How can a small helical protein grip a surface that mixes nonpolar side chains, charged groups and exposed backbone? That is the problem posed by this site, made mostly of strands and loops, on a flavin reductase-like domain-containing protein from Pseudomonadota. Covering nonpolar surface is generally favorable, but polar groups that lose their water need new partners.

Target sequence: MLSQFTKLLTMNDKFDSDAFRKACGLWASGVSIVTTINKAGNPFGLTMNAVSSLSLTPPMFLVCVDNNSDTLGPMLETQIFGINMLCASQQSISNNFAKKGVNKFDNIDWCLGEFGIPLISGALLSIECSVYNVYEGGDHQIVCGLVKGWTSNDSDDDPLLYYRGGYQEFKR

Starting minibinder, 77 residues: QKGLFEMTPDELRRYFEREGEGTDAIEYFSFHVRLFKLARDTAASAARRKGSPYAARRARNYQRIVRVYEGLLAAAQ

Computed backbone of the complex, before any changes:
């Protein structure tokens, strides 16, 4: 019997997604821009912290993309994407790609990587991936990427950090 | 591992054949011809605007990749 699940439904309780989002902010993270390109050659991207390394053999990462994101369709169409882990000085880029809208790439420094994937210039780490598998995860898709290659920033830059719903300074 | 710009044409061909296994070969290679032509043209444009030897070298590297994909596409047709 699903009595506890049934009680939640029959009490007409609404799940407080804002409270849950705030609680999830206690899990500190870096900040990434996930990028792709459509078949017409137009770049797409979104700000994301739902990113994780997945495997060493073969080398894999995963990203969790909102079903409503304008970036998901192109990513699945072309089966390629990039992960660009931001440094502390790139907070404005993070804010830019977190907004809905067109022309996110017009005012930032970016290039195509060796594997033809859009990359954000100056990131701590940029990874070029092919889509390996996609799994449904509620209101998101879990996109597993097979790593084609990566480029790291050799500077001693601090990472851009996210904690409790805000950007945080990295303390050494 | 060796990056694409450092591979010989034979190494590139073998690499791209492996990457294309399990796909529609004509569709896969055709898309990649278009993708790397875009990368080449973008780098070539930057080289002309800025006089950048780095961008010119990237354009030549992308063109080598284009030629390999074009050969693979032709062989698949």
């Amino acid at each position: 019997m699903l009595s506890q699940f049934t009680k939640l439904l029959t009490m007409n309780d609404k799940f407080d997604s804002d409270a849950f989002r705030k609680a999830c902010g206690l899990w500190a993270s870096g900040v990434s821009i996930v990028t792709t390109i459509n078949k017409a050659g137009n770049p797409f991207g979104l700000t994301m912290n739902a990113v994780s390394s997945l495997s060493l053999t073969p080398p894999m990462f995963l990203v969790c993309v909102d079903n409503n994101s304008d970036t998901l369709g192109p990513m699945l169409e072309t089966q390629i994407f990039g992960i660009n882990m931001l440094c502390a000085s790139q907070q404005s880029i993070s804010n830019n790609f977190a907004k809905k809208g067109v022309n996110k790439f017009d005012n930032i420094d970016w290039c195509l990587g060796e594997f033809g994937i859009p990359l954000i210039s100056g990131a701590l780490l940029s990874i070029e991936c092919s889509v390996y598998n996609v799994y449904e995860g509620g209101d998101h898709q879990i996109v597993c990427g097979l790593v084609k290659g990566w480029t790291s920033n050799d500077s001693d830059d601090d990472p851009l950090l996210y904690y409790r719903g805000g950007y945080q300074e990295f303390k050494r | 591992q060796k990056g694409l710009f450092e591979m010989t044409p034979d190494e590139l061909r073998r690499y791209f054949e492996r990457e294309g296994e399990g796909t529609d070969a004509i569709e896969y290679f055709s898309f990649h011809v278009r993708l790397f032509k875009l990368a080449r043209d973008t780098a070539a444009s930057a080289a002309r605007r800025k006089g950048s030897p780095y961008a010119a070298r990237r354009a030549r590297n992308y063109q080598r990749i284009v030629r390999v994909y074009e050969g693979l596409l032709a062989a698949a047709q």

All structures and outcomes here are computed from a structural model, so they are plausible predictions that no measurement has confirmed. Each design makes one edit to the parent, meaning the best binder so far, and is compared with it.

## Design 1: position 36

Problem: What happens when binder Phe36, in helix 2, is changed to Val?

Solution: Predicted binding is far weaker. Phe36 rests against target Phe115 and Gly116, whereas with Val the binder has no reliable modelled placement. The short, branched side chain probably cannot cover this surface as the ring does. The parent stays.

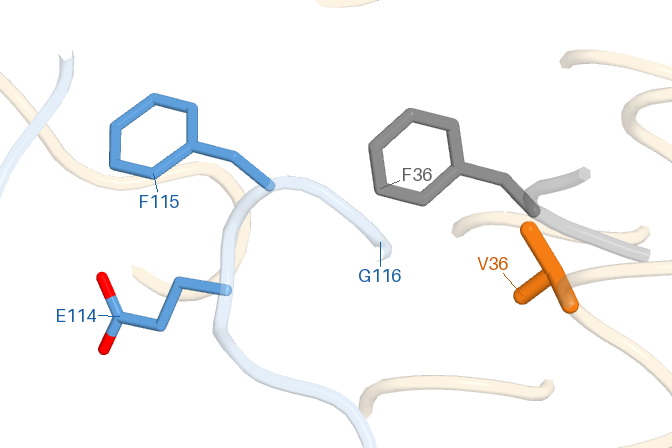
Phe36 to Val, with the old side chain in gray, the new one in orange, and target Glu114, Phe115 and Gly116 in blue. Throughout, dashed lines are the polar contacts of just the one model drawn; the text counts only contacts that most of the models share.

## Design 2: position 58

Problem: How does the binder fare with Arg58 to Leu, in helix 3?

Solution: It is a poorer predicted binder. Arg58 hydrogen-bonds to the backbone of target Leu112, while Leu makes no lasting contact. Its shorter side chain has no hydrogen-bond donor, which likely explains the loss. Arg is retained.

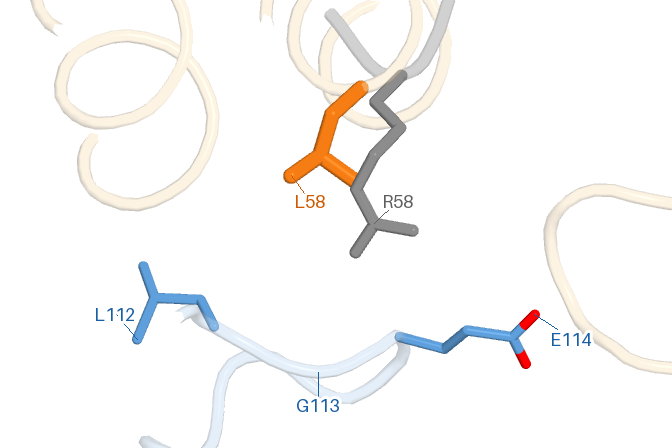
Arg58 to Leu, beside target Leu112, Gly113 and Glu114.

## Design 3: position 31

Problem: What follows from changing binder Phe31 to Thr, in helix 2?

Solution: The edit is expected to reduce affinity greatly. Phe31 lies against target Lys39, Thr78 and Ile80, but the Thr variant finds no convincing bound position. Thr is probably too small to span these residues, and it also suits helices poorly. Phe stays.

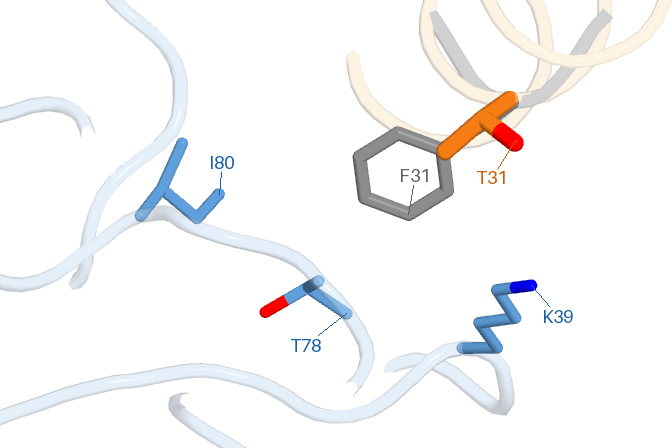
Phe31 to Thr, laid onto the parent's pose, with target Lys39, Thr78 and Ile80.

## Design 4: position 36

Problem: What is the effect of Phe36 to Tyr, which adds a hydroxyl to this binder ring?

Solution: Modelled binding is weaker. Where Phe meets target Phe115 and Gly116, Tyr lies against Glu114 and Phe115 and hydrogen-bonds to the backbone of Glu114 and Gly116. However, binder Phe5 loses its backbone hydrogen bond to Glu114. Accommodating the hydroxyl may cost more than the new bonds repay, and the edit is dropped.

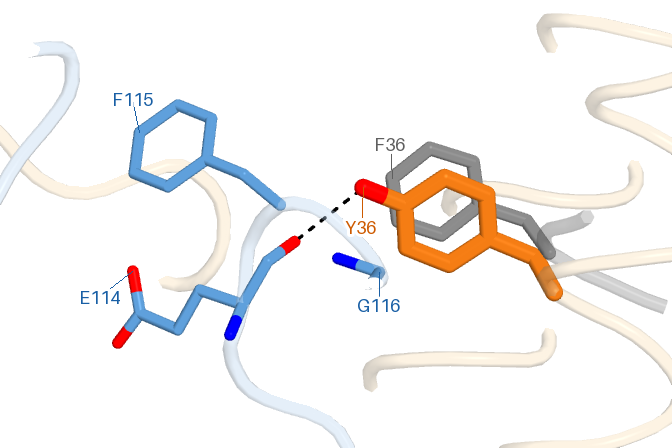
Phe36 to Tyr, near target Glu114, Phe115 and Gly116.

## Design 5: position 35

Problem: Binder Leu35, in helix 2, is changed to Asn. What results?

Solution: This is a much poorer predicted binder. Leu35 nestles against target Ile37 and Gly116; with Asn, the arrangement of the complex is uncertain. A polar amide presumably makes a poor partner for this nonpolar patch. The parent keeps Leu.

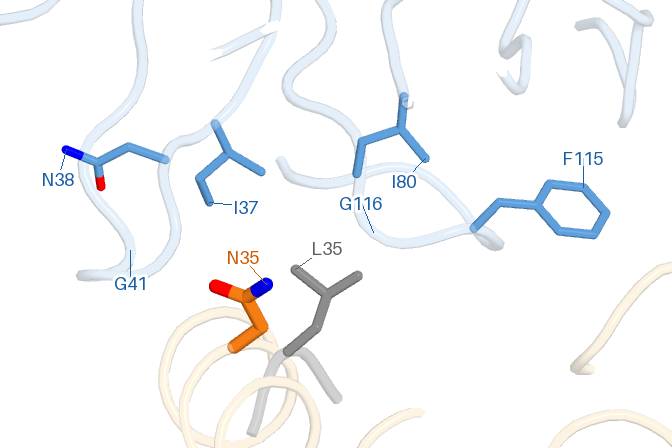
Leu35 to Asn, with target residues including Ile37, Ile80, Phe115 and Gly116.

## Design 6: position 32

Problem: What does His32 to Tyr do in the binder's helix 2?

Solution: It is expected to enhance affinity. His32 has no consistent target contact, and Tyr only grazes target Ile80. Elsewhere, binder Tyr62 gains packing against target Glu114. The larger ring may adjust how the helices sit, but these modest contacts do not fully explain the gain. This design becomes the parent.

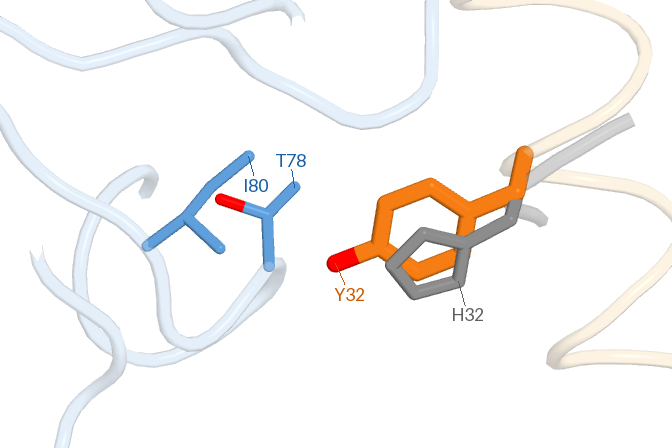
His32 to Tyr, beside target Thr78 and Ile80.

## Design 7: position 35

Problem: How does the new parent respond to Leu35 to Lys?

Solution: Predicted binding is much weaker. The parent's fit of Leu against target Ile37 and Gly116 gives way to a complex that cannot be modelled with confidence. Together with the Asn result, this suggests that the patch disfavors polar groups, charged or neutral. Leu remains.

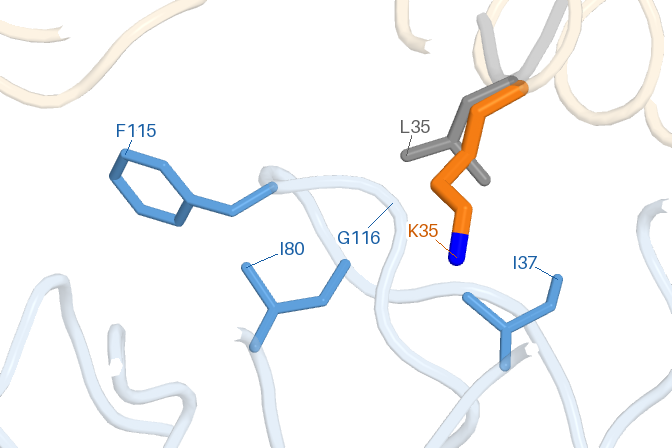
Leu35 to Lys, overlaid on the parent's pose, with target Ile37, Ile80, Phe115 and Gly116.

## Design 8: position 31

Problem: What happens when binder Phe31 is changed to Gln?

Solution: The design is a far poorer predicted binder. Without the ring against target Lys39, Thr78 and Ile80, no dependable bound arrangement emerges. Gln is longer than Thr and more comfortable in a helix, so what both probably lack is a broad nonpolar face. The edit is discarded.

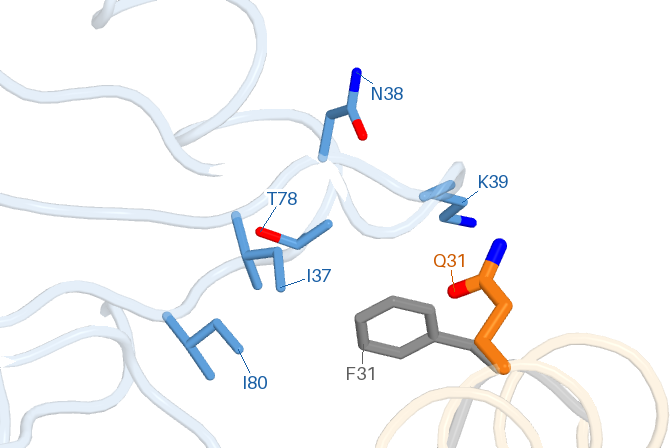
Phe31 to Gln, placed on the parent's pose, with target residues including Lys39, Thr78 and Ile80.

## Design 9: position 36

Problem: How does Phe36 to Tyr fare now that the binder carries Tyr32?

Solution: Again, it is expected to reduce affinity. Tyr keeps the contact with target Phe115, trades Gly116 for Glu114, and hydrogen-bonds to the Glu114 backbone. Meanwhile, Glu114 loses its packing with binder Leu4 and Tyr62 and its backbone hydrogen bond with binder Phe5. The hydroxyl seems to disturb neighboring contacts in both parents. Phe is kept.

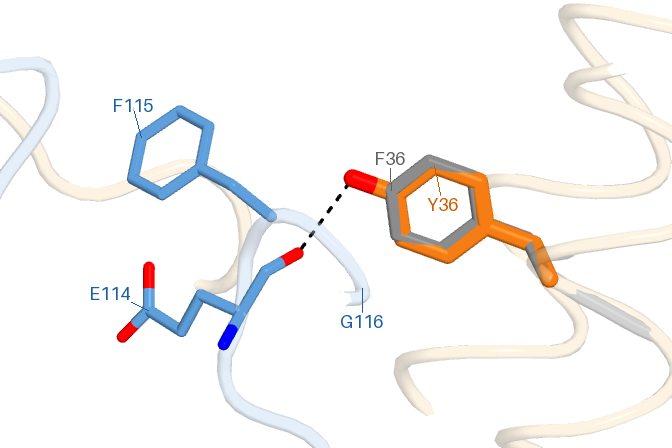
Phe36 to Tyr, shown with target Glu114, Phe115 and Gly116.

## Design 10: position 62

Problem: Tyr62 to Phe removes a hydroxyl from the binder's helix 3. What is the outcome?

Solution: Predicted binding is stronger. Tyr62 hydrogen-bonds to the backbone of target Leu112 and Gly113 and leans on Glu114. Phe gives up those bonds and lies against both Gly113 and Glu114. The bonds may not have repaid the cost of stripping water from the hydroxyl, or the plain ring may simply fit better. The edit is carried forward.

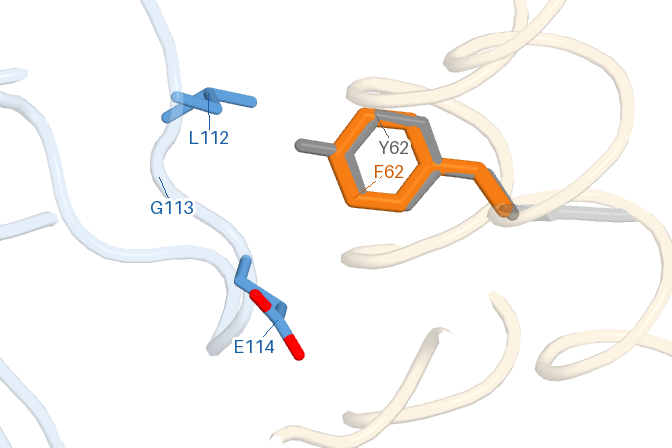
Tyr62 to Phe, beside target Leu112, Gly113 and Glu114.

## Design 11: position 42

Problem: What comes of changing binder Thr42 to Gln, in helix 2?

Solution: The result is a better predicted binder. Thr42 makes no persistent contact, whereas Gln meets target Cys111 and hydrogen-bonds to the backbone of Leu112. Its extra length apparently brings an amide within reach of the strand, outweighing the lost contact between binder Phe31 and target Ile80. This design is the new parent.

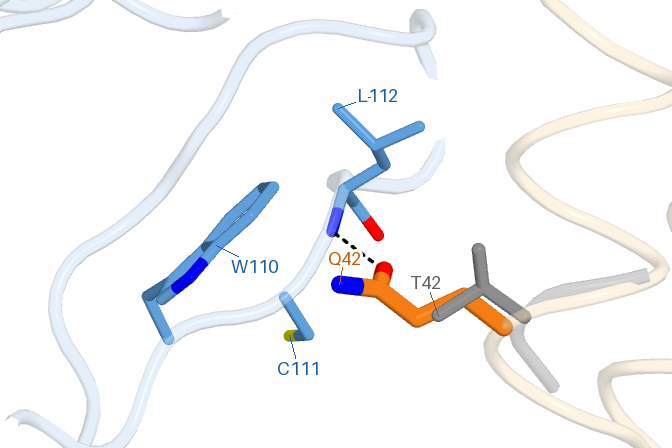
Thr42 to Gln, with target Trp110, Cys111 and Leu112.

## Design 12: position 42

Problem: What is the effect of Gln42 to Trp at the same binder position?

Solution: A large reduction in affinity is expected. Trp reaches target Trp110 but forfeits Gln's packing against Cys111 and its hydrogen bond to Leu112. The bulky, rigid ring probably cannot follow the strand as a slender amide can. Gln stays.

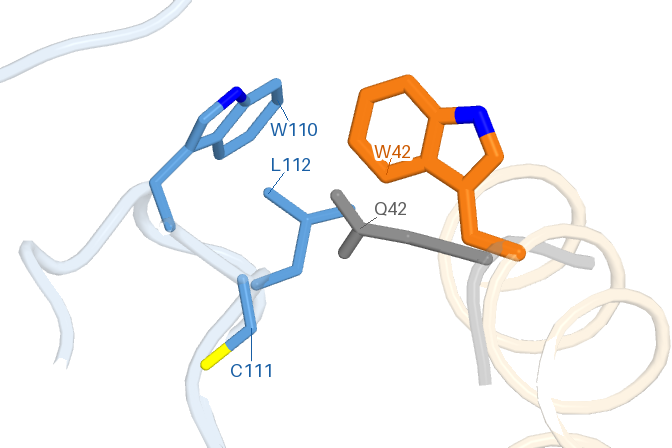
Gln42 to Trp, near target Trp110, Cys111 and Leu112.

## Design 13: position 5

Problem: What does Phe5 to Tyr do in the binder's N-terminal loop?

Solution: Predicted binding is about the same. Either residue lies against target Glu114 and makes a backbone hydrogen bond with it, so the hydroxyl appears to add and disturb little. The parent keeps Phe.

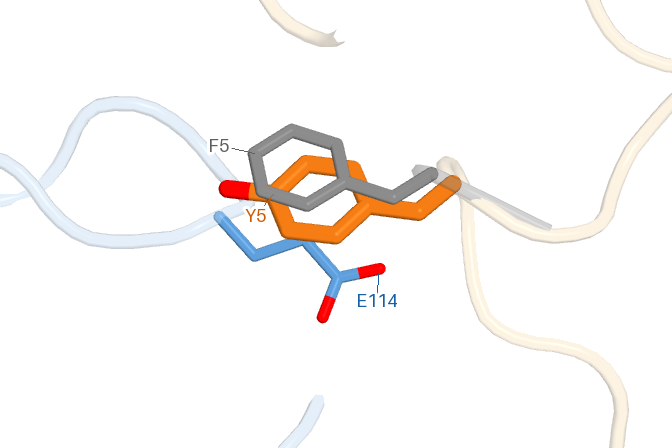
Phe5 to Tyr, beside target Glu114.

## Design 14: position 15

Problem: Binder Tyr15, in helix 1, is changed to Glu. How does the design compare?

Solution: Expected affinity is essentially unchanged. Tyr15 rests on target Phe115, while Glu only brushes target Lys148. The ring's contact may be dispensable, or a weak attraction between opposite charges may offset its loss. The edit is not carried forward.

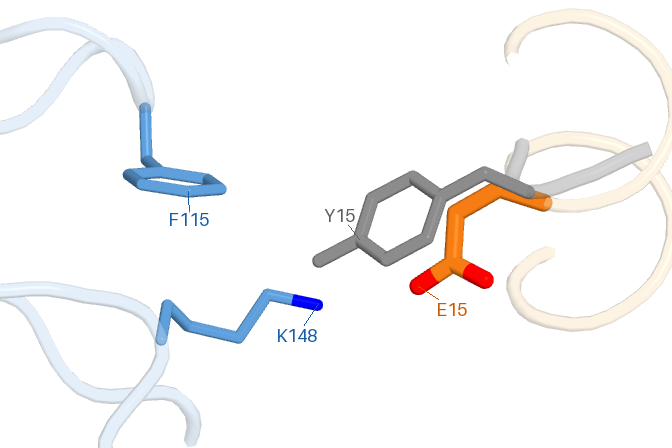
Tyr15 to Glu, with target Phe115 and Lys148.

## Design 15: position 65

Problem: What follows from Ile65 to Lys, in the binder's helix 3?

Solution: Modelled binding is far weaker. Ile65 has only a glancing contact with target Glu114, and Lys hydrogen-bonds to that residue's backbone. Yet binder Leu4 and Phe5 lose their backbone hydrogen bonds to Glu114, and Leu4 no longer packs against it. The long, charged side chain may displace the binder's N-terminal loop. Ile is retained.

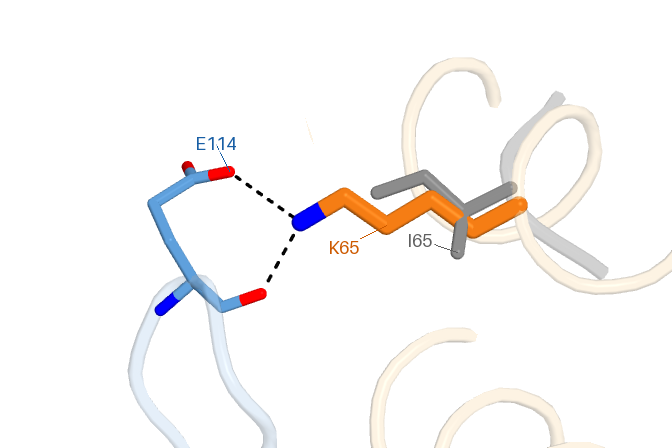
Ile65 to Lys, beside target Glu114.

## What this target wants

The best design overall is Design 11, which combines His32 to Tyr, Tyr62 to Phe and Thr42 to Gln. It is a far better predicted binder than the start, and its interface is modelled with confidence.

Final sequence: QKGLFEMTPDELRRYFEREGEGTDAIEYFSFYVRLFKLARDQAASAARRKGSPYAARRARNFQRIVRVYEGLLAAAQ

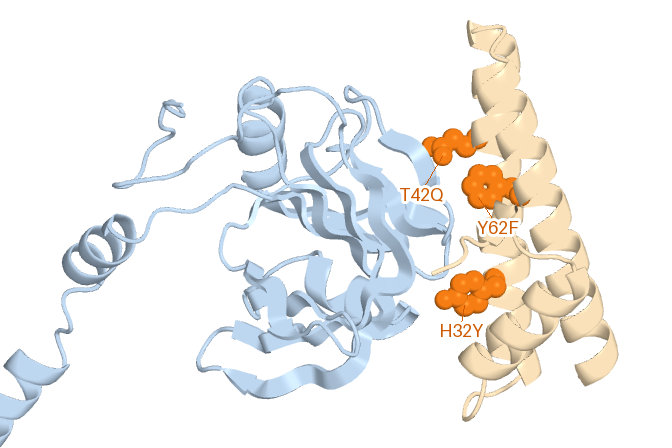
The whole final complex, with the target in pale blue, the binder in pale orange, and side chains that differ from the start as orange spheres.

The predictions favor a nonpolar face on binder helix 2: Phe31 against target Lys39 and Thr78, Leu35 against Ile37 and Gly116, and Phe36 against Phe115 and Gly116. They also prefer Tyr to His at binder position 32, for less clear reasons.

Along target Cys111 to Glu114, they favor long hydrogen-bonding side chains, binder Gln42 and Arg58, that reach the Leu112 backbone, plus a plain aromatic ring at position 62. Binder Leu4 and Phe5 hold Glu114 through backbone hydrogen bonds, and positions 5 and 15 tolerate the edits tried. Binder Glu19 and Glu27 form salt bridges with target Lys148 and Lys39 respectively, though their contribution is untested.

The predictions argue against polar replacements at binder positions 31 and 35, Val or Tyr at 36, Trp at 42, Leu at 58 and Lys at 65. They also disfavor new hydrogen bonds to target Glu114 that come at the expense of the binder loop's hold on it.